# Side-chain replacements in an antibody Fv directed at SSA_0709

The target is the bacterial UPF0213 protein SSA_0709.

Target sequence: MENKAYMYVLECGDGSLYTGYTTDVQARLKKHQAGKGAKYTRARLPVTLLYQEEHPSKPAAMSAEALFKKKTRQAKLAYIKERTQNA

Starting Fv, with heavy chain (HC) and light chain (LC) each numbered sequentially: VH: QVQLQQSGPRLVRPSQTLSLTCAISGDSISIEFAQWSWIRQSPSRGLEWLGRTQFRGLWENKYAVSVESRITVNPDTSRNQFTLQLNSVTPEDTALYYCARILITDEDNPEDGYWGQGTLVTVSS VL: QSALTQPASVSGSPGQSITISCTGTSSDVRSLEVVHWYQQHPDKAPKVLLYEVSKRPSGVSSRFSGSKSGNTASLTISGLQAEDQADYHCQSYVYSRGYVFGGGTKLTVL

Computed backbone of the complex, before any changes:
């Protein structure tokens, strides 16, 4: 059984969305907030965690990330809202 | 298509409150994460973002530091509009005021921005 | 406002190429990766021309291109046309200030 992984979404200071995957969301978020996460988020601090979802493996989380990135901004936000309303 | 229509007085006396209204058609003001902003333009300072309101489960505001002590941006969901109030104006607040839904560039896909027609406000005795 | 500096005016003849610069002048504008360009015709609101340095929205001519080097972003207009006569603004994001604009550049087509 592989370690669990997460797809996660950040809201950046300019309102843009950043999507990633990780095995430890809190550790990754701290890196982003310190300006050590990614070039995209470093330019757009501060960042906050908007959404995360668990997957049974890294390949599953990476696939979820790739599909999510293809969505429009409105579709991304609708996806997040649907899943955070006590689904 | 989303359209923003502005209204409000064109002359305001010094020390009074400048109040402008932006009516939205073609979309709901309550679309989550849309940023409804006020921007002004003057010859001396060019374009200047003043602040915005945003619905994120609750209404949240952010203001430019230069005006944060004097500005309020209020949504009115029943009329599908939002307002600017700028207190204690001086002649330096004379400008062309725009309301806008600001372009937000997503890492993967951009979203369109929309601007009102502009309202020239003169602050003078 | 010390964030972004643009030339006040630029001119060119039809068919020529011109370049408008936008320079970050302080440490809080180190990242020009968040640089957008707006075109503004007289009596009109600004319209996005380029976003994130060099990306073109749908419907914007390939005659408009963008680049950056160091603390300077550049908008280049090739094959200059009369309708390109307008004001051009660069815009960035600064954590401590929010959205910031350059002073604007008036382009005159001769």
């Amino acid at each position: 059984m592989e370690n669990k992984a997460y797809m996660y979404v950040l809201e950046c200071g300019d309102g843009s969305l950043y999507t990633g995957y990780t095995t430890d969301v809190q550790a990754r978020l701290k890196k982003h907030q310190a300006g050590k996460g990614a070039k995209y988020t470093r330019a757009r601090l501060p960042v906050t965690l908007l959404y995360q979802e668990e997957h049974p493996s890294k390949p599953a989380a990476m696939s979820a990330e790739a599909l999510f990135k293809k969505k429009t901004r409105q579709a991304k936000l609708a996806y997040i809202k649907e899943r955070t309303q006590n689904a | 298509q989303v359209q923003l229509q502005q209204s409000g007085p064109r002359l305001v006396r010094p020390s009074q409150t400048l109040s402008l209204t932006c009516a939205i058609s073609g979309d709901s003001i309550s679309i989550e994460f849309a940023q409804w902003s006020w921007i002004r333009q003057s010859p001396s300072r060019g374009l200047e973002w003043l602040g915005r309101t945003q619905f994120r489960g609750l209404w949240e505001n952010k203001y430019a530091v230069s005006v944060e002590s004097r500005i309020t941006v209020n949504p009115d969901t029943s009329r599908n509009q939002f307002t600017l109030q700028l207190n204690s104006v001086t002649p330096e607040d004379t400008a062309l005021y725009y309301c806008a839904r600001i372009l937000i560039t997503d890492e993967d896909n951009p979203e369109d921005g929309y601007w009102g027609q502009g309202t020239l406000v003169t602050v003078s005795s | 406002q010390s964030a972004l500096t643009q030339p006040a005016s630029v001119s060119g003849s039809p068919g020529q190429s011109i370049t408008i610069s936008c320079t970050g002048t302080s440490s809080d504008v180190r990242s020009l990766e968040v640089v957008h360009w707006y075109q503004q015709h007289p009596d009109k609101a600004p319209k996005v021309l380029l976003y994130e340095v060099s990306k073109r929205p749908s419907g914007v001519s390939s005659r408009f291109s963008g680049s950056k080097s160091g603390n300077t972003a550049s908008l280049t207009i090739s094959g200059l046309q009369a309708e390109d006569q307008a004001d051009y603004h660069c815009q960035s994001y600064v954590y401590s200030r929010g959205y910031v604009f350059g002073g604007g550049t008036k382009l005159t087509v001769l």

All structures and effects on binding described here are computed predictions, not laboratory measurements.

Step 1. HC E107D, in CDR-H3, would make binding stronger on this prediction. The glutamate pairs its backbone with that of target L17 and touches target Y18 and Y40. Aspartate gives up Y40 but keeps the rest, adding hydrogen bonds to target T19, contact with K69 and a salt bridge to K76. HC D106 meanwhile shifts its salt bridge from target K76 to R73. The shorter acid appears to fit better against the target strand, and the variant becomes the parent, the design on which further replacements are made.

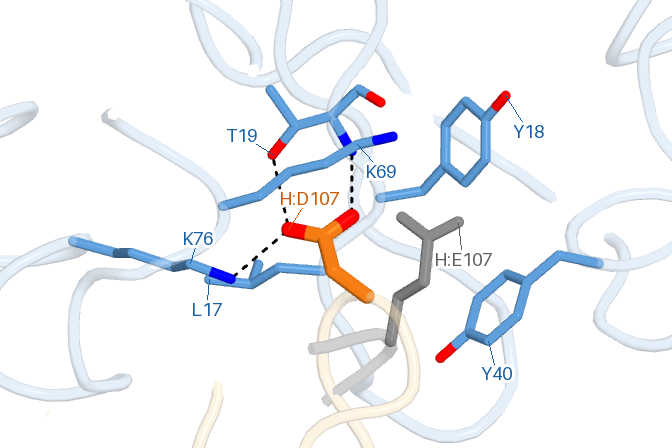
HC E107D beside target L17, Y18, T19, Y40, K69 and K76, with the old side chain gray, the new one orange and target residues blue. Throughout, dashed lines are the polar contacts of just the one model drawn; the text goes by what most predictions agree on, which may be fewer bonds.

Step 2. Variant LC Y93H, in CDR-L3, behaves in the model as a severely compromised binder. Tyrosine lies against the target loop at G13 and D14. With histidine the Fv cannot be placed reliably, so there are no new contacts to interpret. A smaller, more polar ring may cover this surface poorly. The parent stands.

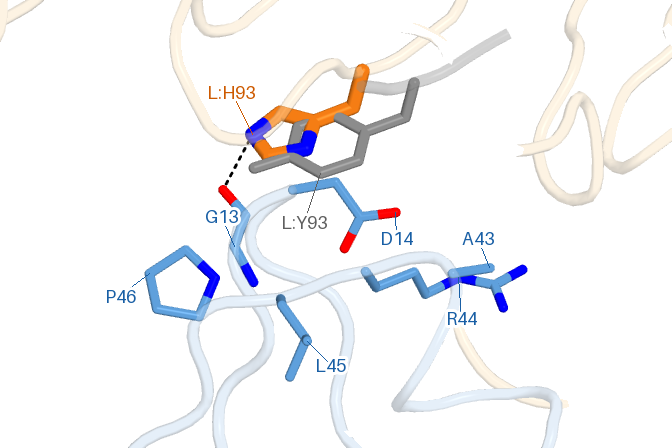
LC Y93H near target G13, D14, R44 and L45.

Step 3. Relative to the parent, HC F33M in CDR-H1 is predicted to favor complex formation. Both residues rest against target E11, L50 and L77 and make a backbone hydrogen bond to target R73. Nothing new forms, and HC Q54 and R56 lose some contacts with target E11 and T48. The contacts do not explain the gain, although a flexible chain may settle here more easily than a ring. Methionine is carried forward.

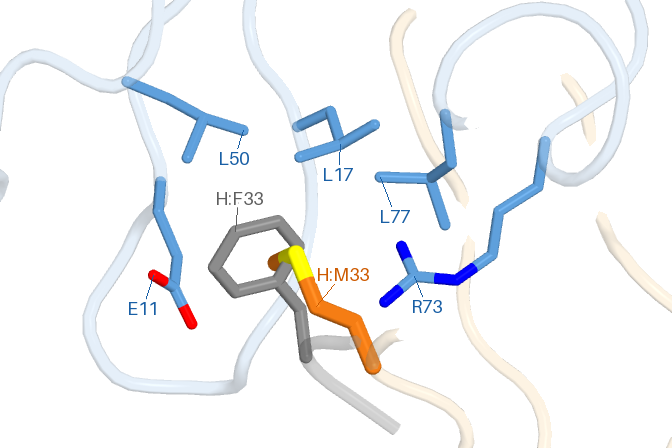
HC F33M among target E11, L50, R73 and L77.

Step 4. LC Y93F would leave predicted binding about the same. Removing the hydroxyl costs a hydrogen bond to the backbone of target G13, while the ring stays against G13 and D14. This suggests that the ring matters more than its polar tip. The parent keeps tyrosine.

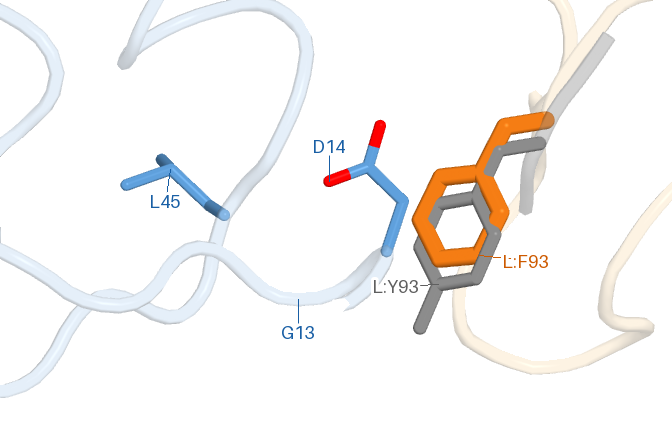
LC Y93F with target G13, D14 and L45.

Step 5. Variant HC I104E, in CDR-H3, is modelled as a much poorer binder. Isoleucine touches target S16 and R73; glutamate forms a salt bridge with R73 but leaves S16. HC D107 also loses contacts with target T19 and K69. The new ion pair and some added LC contacts apparently cannot make up for a disturbed fit along the strand, and isoleucine stays.

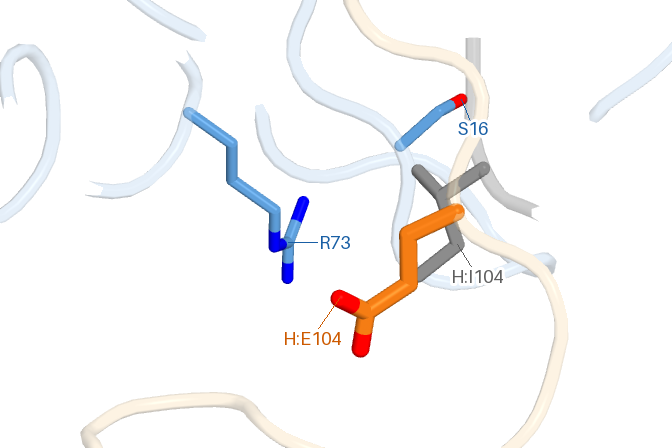
HC I104E beside target S16 and R73.

Step 6. Compared with the parent, HC T105Q in CDR-H3 seems in the prediction to strongly disfavor complex formation. The backbone hydrogen bond to target Y40 survives. Elsewhere, HC E111 loses touch with target R73 and LC E33 gains a salt bridge to target K39. These shifts hardly account for so large an effect, and the replacement is dropped.

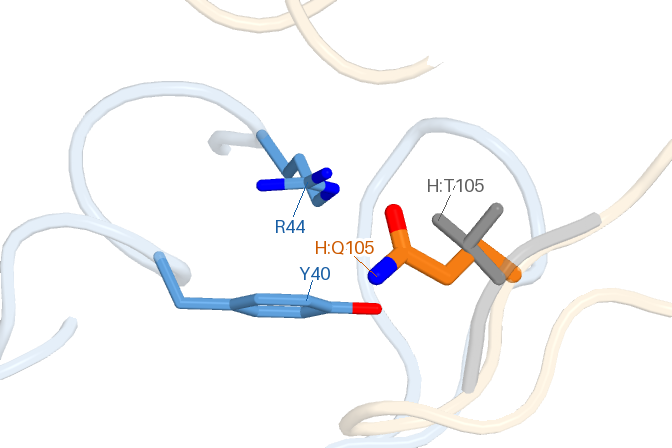
HC T105Q near target Y40 and R44.

Step 7. On this prediction, HC M33H would make binding weaker. Histidine preserves the contacts of methionine and adds a hydrogen bond to target E11, while the HC Q54 and R56 contacts lost in step 3 return. A rigid, polar ring may nevertheless be a poor neighbor for target L50 and L77. Methionine remains.

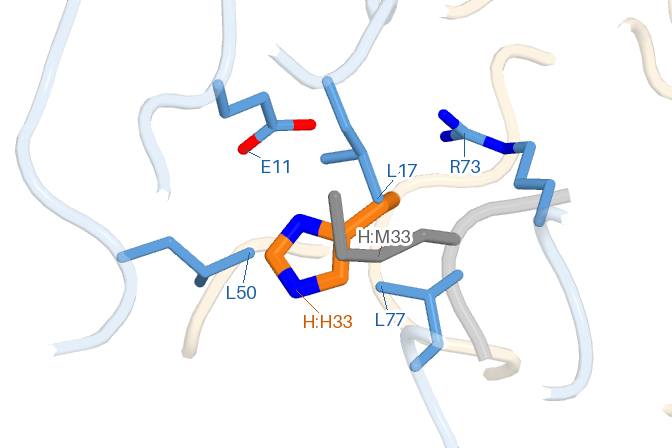
HC M33H among target E11, L50, R73 and L77.

Step 8. Variant LC Y95R, in CDR-L3, behaves computationally as an improved binder. Tyrosine touches target G13 and P46, whereas arginine lies along target L45 and P46 without forming a salt bridge. LC Y93 regains contact with target R44 and a hydrogen bond to the L45 backbone, and LC Y99 closes on target D14. The benefit may come from better seating of the whole loop. This variant is the new parent.

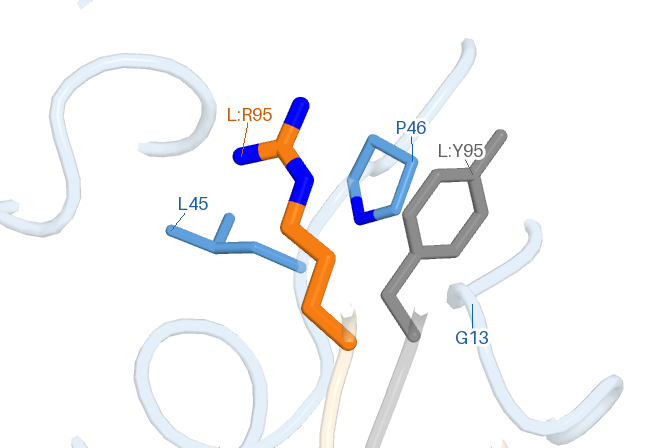
LC Y95R with target G13, L45 and P46.

Step 9. LC Y93F, now made alongside LC R95, seems to leave modelled complex formation essentially unaffected. Hydrogen bonds to the backbones of target G13 and L45 disappear, but the ring still covers target G13, D14 and R44. The hydroxyl again looks dispensable. The parent is unchanged.

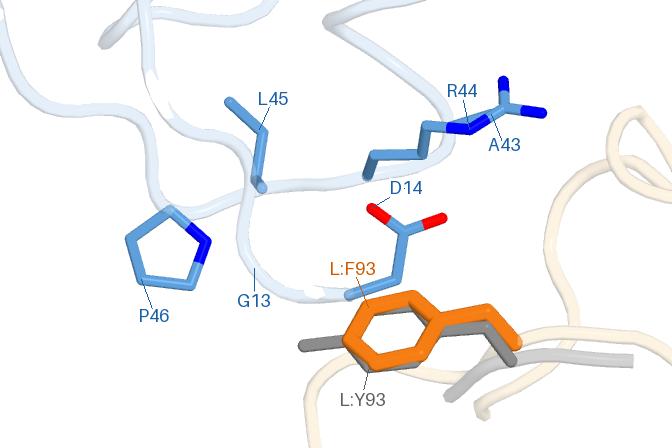
LC Y93F near target G13, D14, R44 and L45.

Step 10. Together, HC M33F, D108L and N109D would make predicted binding much weaker. HC F33 touches target L50 but lacks the backbone hydrogen bond to target R73. In CDR-H3, position 108 moves from target Y40 to K70, and position 109 loses its hydrogen bond to the target K69 backbone without finding another partner. The backbone links from HC T105 to target Y40 and from HC D107 to target L17 also go. This suggests a dislodged loop, but no single replacement can be blamed. None is kept.

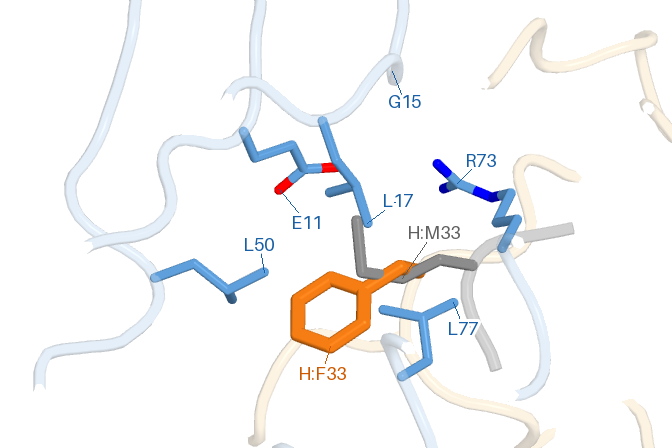
HC M33F among target E11, L17, L50, R73 and L77.

Step 11. Variant HC P110S, in CDR-H3, is predicted to be a compromised binder. Neither residue makes lasting contact with the target, yet the hydrogen bond from HC Q35 to the backbone of target D14 is lost. Proline restricts backbone motion and may help hold the loop in shape. It stays in the parent.

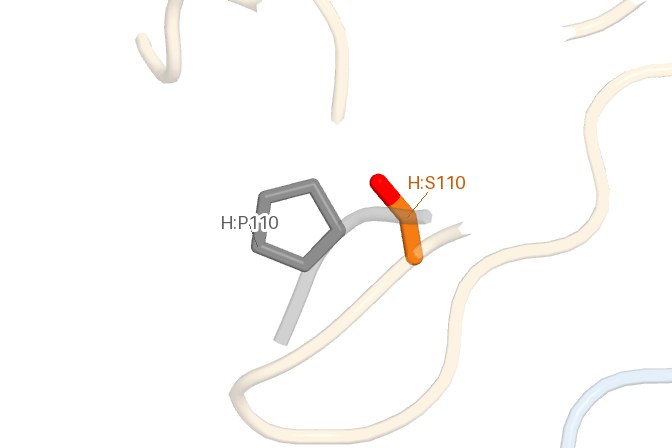
HC P110S, with no target residue near enough to be drawn.

Step 12. Relative to the parent, HC T105I is expected to disfavor complex formation. The backbone hydrogen bond to target Y40 persists and no other contact changes, so the contacts offer no explanation. Isoleucine shares the branching of threonine, which hints that small size or the hydroxyl is what counts. Threonine is retained.

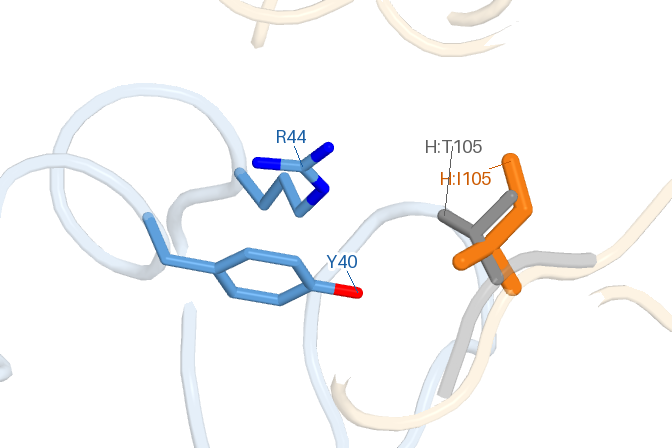
HC T105I near target Y40 and R44.

Step 13. HC T105L would make binding weaker in the model. The backbone bond to target Y40 again holds, but HC D107 loses its hydrogen bonds to target T19, and HC Q35 its bond to target D14. New polar contacts with target K39, K71 and K76 apparently do not compensate. Glutamine, isoleucine and leucine are all larger than threonine, so bulk is a plausible common cause. The parent stands.

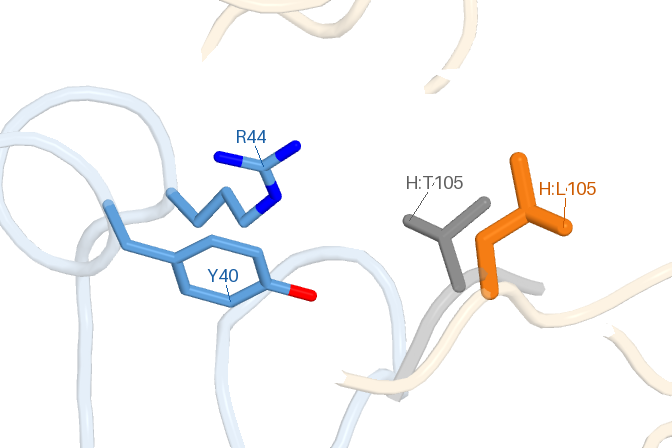
HC T105L near target Y40 and R44.

Step 14. Variant LC Y93K behaves in the prediction as a greatly weakened binder. Tyrosine spans target G13, D14 and R44, but the lysine variant yields no dependable arrangement of the complex. Although target D14 offers an opposite charge, a flexible cation probably cannot stand in for a broad, largely nonpolar ring. The replacement is discarded.

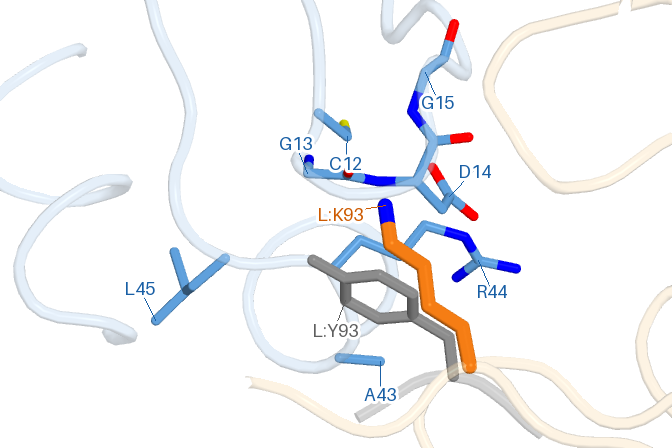
LC Y93K, laid onto the parent's pose, with target G13, D14, R44 and L45.

Step 15. Against the parent, HC D106E in CDR-H3 is computed to strongly disfavor complex formation. Either acid touches target L17 and R73, with a hydrogen bond to the L17 backbone and a salt bridge to R73. The losses fall on other residues: HC Q35, T105 and D107 lose hydrogen bonds to target D14, Y40 and L17, respectively. The extra methylene may preserve local contacts only by pushing the loop out of register. Aspartate stays.

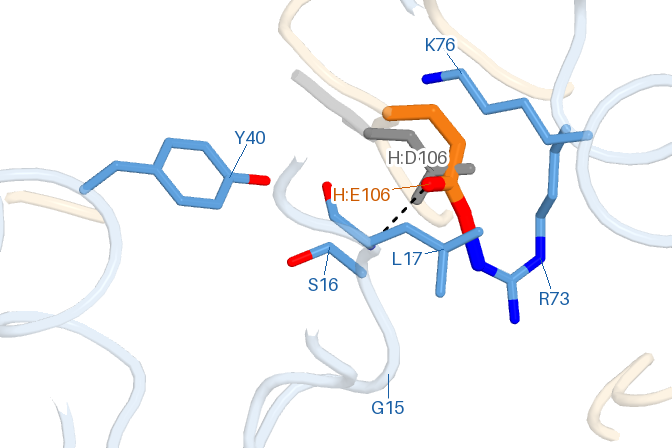
HC D106E among target S16, L17, Y40, R73 and K76.

Step 16. On this prediction, HC R56K in CDR-H2, combined with LC Y93F and Y99F in CDR-L3, would make binding stronger. Lysine keeps the salt bridge to target E11. Both rings keep their packing, LC F93 on target G13, D14 and R44 and LC F99 on target D14, while shedding their hydrogen bonds to the target backbone. No new contact explains the gain. LC Y93F alone was neutral and the others are untested singly, so the credit belongs to the set, which is carried forward.

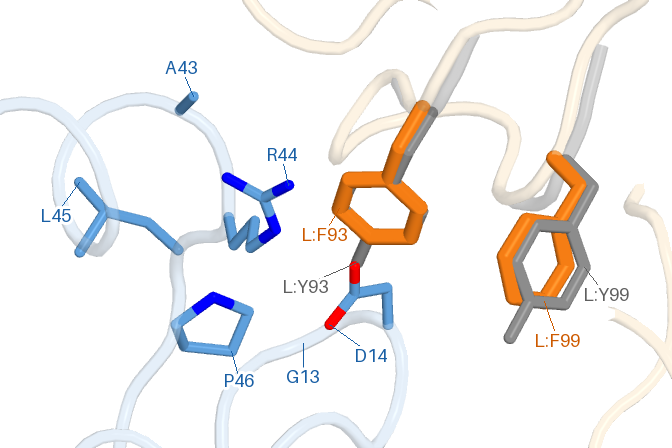
LC Y93F and Y99F with target G13, D14, R44 and L45.

Step 17. Variant HC N109L is modelled as a binder roughly equivalent to the parent. A hydrogen bond to the backbone of target K69 gives way to packing against target K70. The two interactions may be of similar worth, and asparagine is kept.

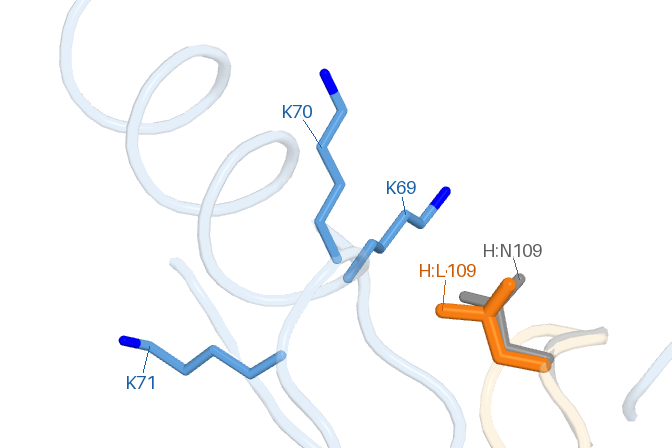
HC N109L beside target K69, K70 and K71.

Step 18. Relative to the parent, HC K56R with LC F93Y and R95Y seems to disfavor predicted complex formation. Each restores a starting residue. The salt bridge to target E11 and the packing on target L45 and P46 persist, LC Y93 recovers its hydrogen bonds, and LC E33 gains a salt bridge to target R42. The contacts do not explain the decline. It agrees with the preference for LC R95 in step 8, but the replacements cannot be separated here, and none is adopted.

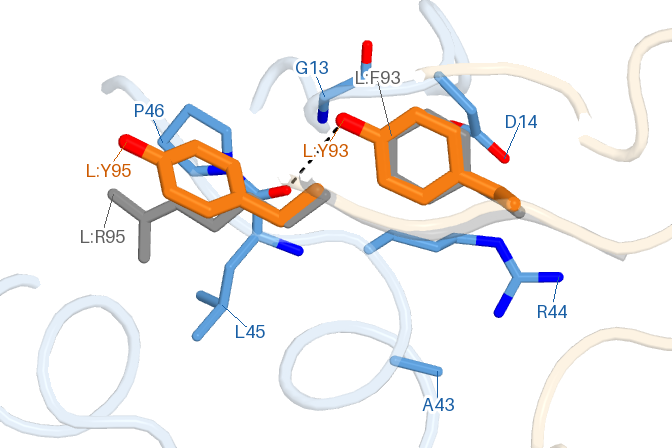
LC F93Y and R95Y with target G13, D14, R44, L45 and P46.

The best design is that of step 16, carrying HC F33M, R56K and E107D with LC Y93F, Y95R and Y99F. It is predicted to bind far better than the starting Fv, and its interface is modelled with confidence.

Final sequence: VH: QVQLQQSGPRLVRPSQTLSLTCAISGDSISIEMAQWSWIRQSPSRGLEWLGRTQFKGLWENKYAVSVESRITVNPDTSRNQFTLQLNSVTPEDTALYYCARILITDDDNPEDGYWGQGTLVTVSS VL: QSALTQPASVSGSPGQSITISCTGTSSDVRSLEVVHWYQQHPDKAPKVLLYEVSKRPSGVSSRFSGSKSGNTASLTISGLQAEDQADYHCQSFVRSRGFVFGGGTKLTVL

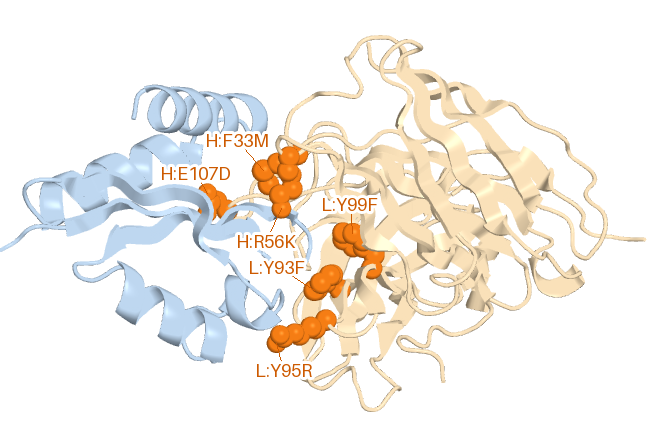
The whole final complex, with the target pale blue, the Fv pale orange and side chains that differ from the start as orange spheres.

The predictions favor a CDR-H3 that lies closely along target S16 to T19 and presents short acids to target R73 and K76. Aspartate is preferred to glutamate at both HC 106 and 107, supported by nonpolar I104, compact T105 and proline at 110, while HC 109 accepts asparagine or leucine. At HC 33, methionine suits the patch around target E11 and L77 better than either ring tried, and a positive residue at HC 56 pairs with target E11.

Against the target loops at G13 to D14 and R44 to P46, the predictions favor phenylalanine or tyrosine at LC 93 and arginine at LC 95. Phenylalanine at LC 99 and lysine at HC 56 are supported only as part of a combination. They disfavor histidine or lysine at LC 93, glutamate at HC 104, and larger residues at HC 105 or 106. An added hydrogen bond or salt bridge is not enough to improve predicted binding, especially when it comes at the expense of CDR-H3's hold on the target strand.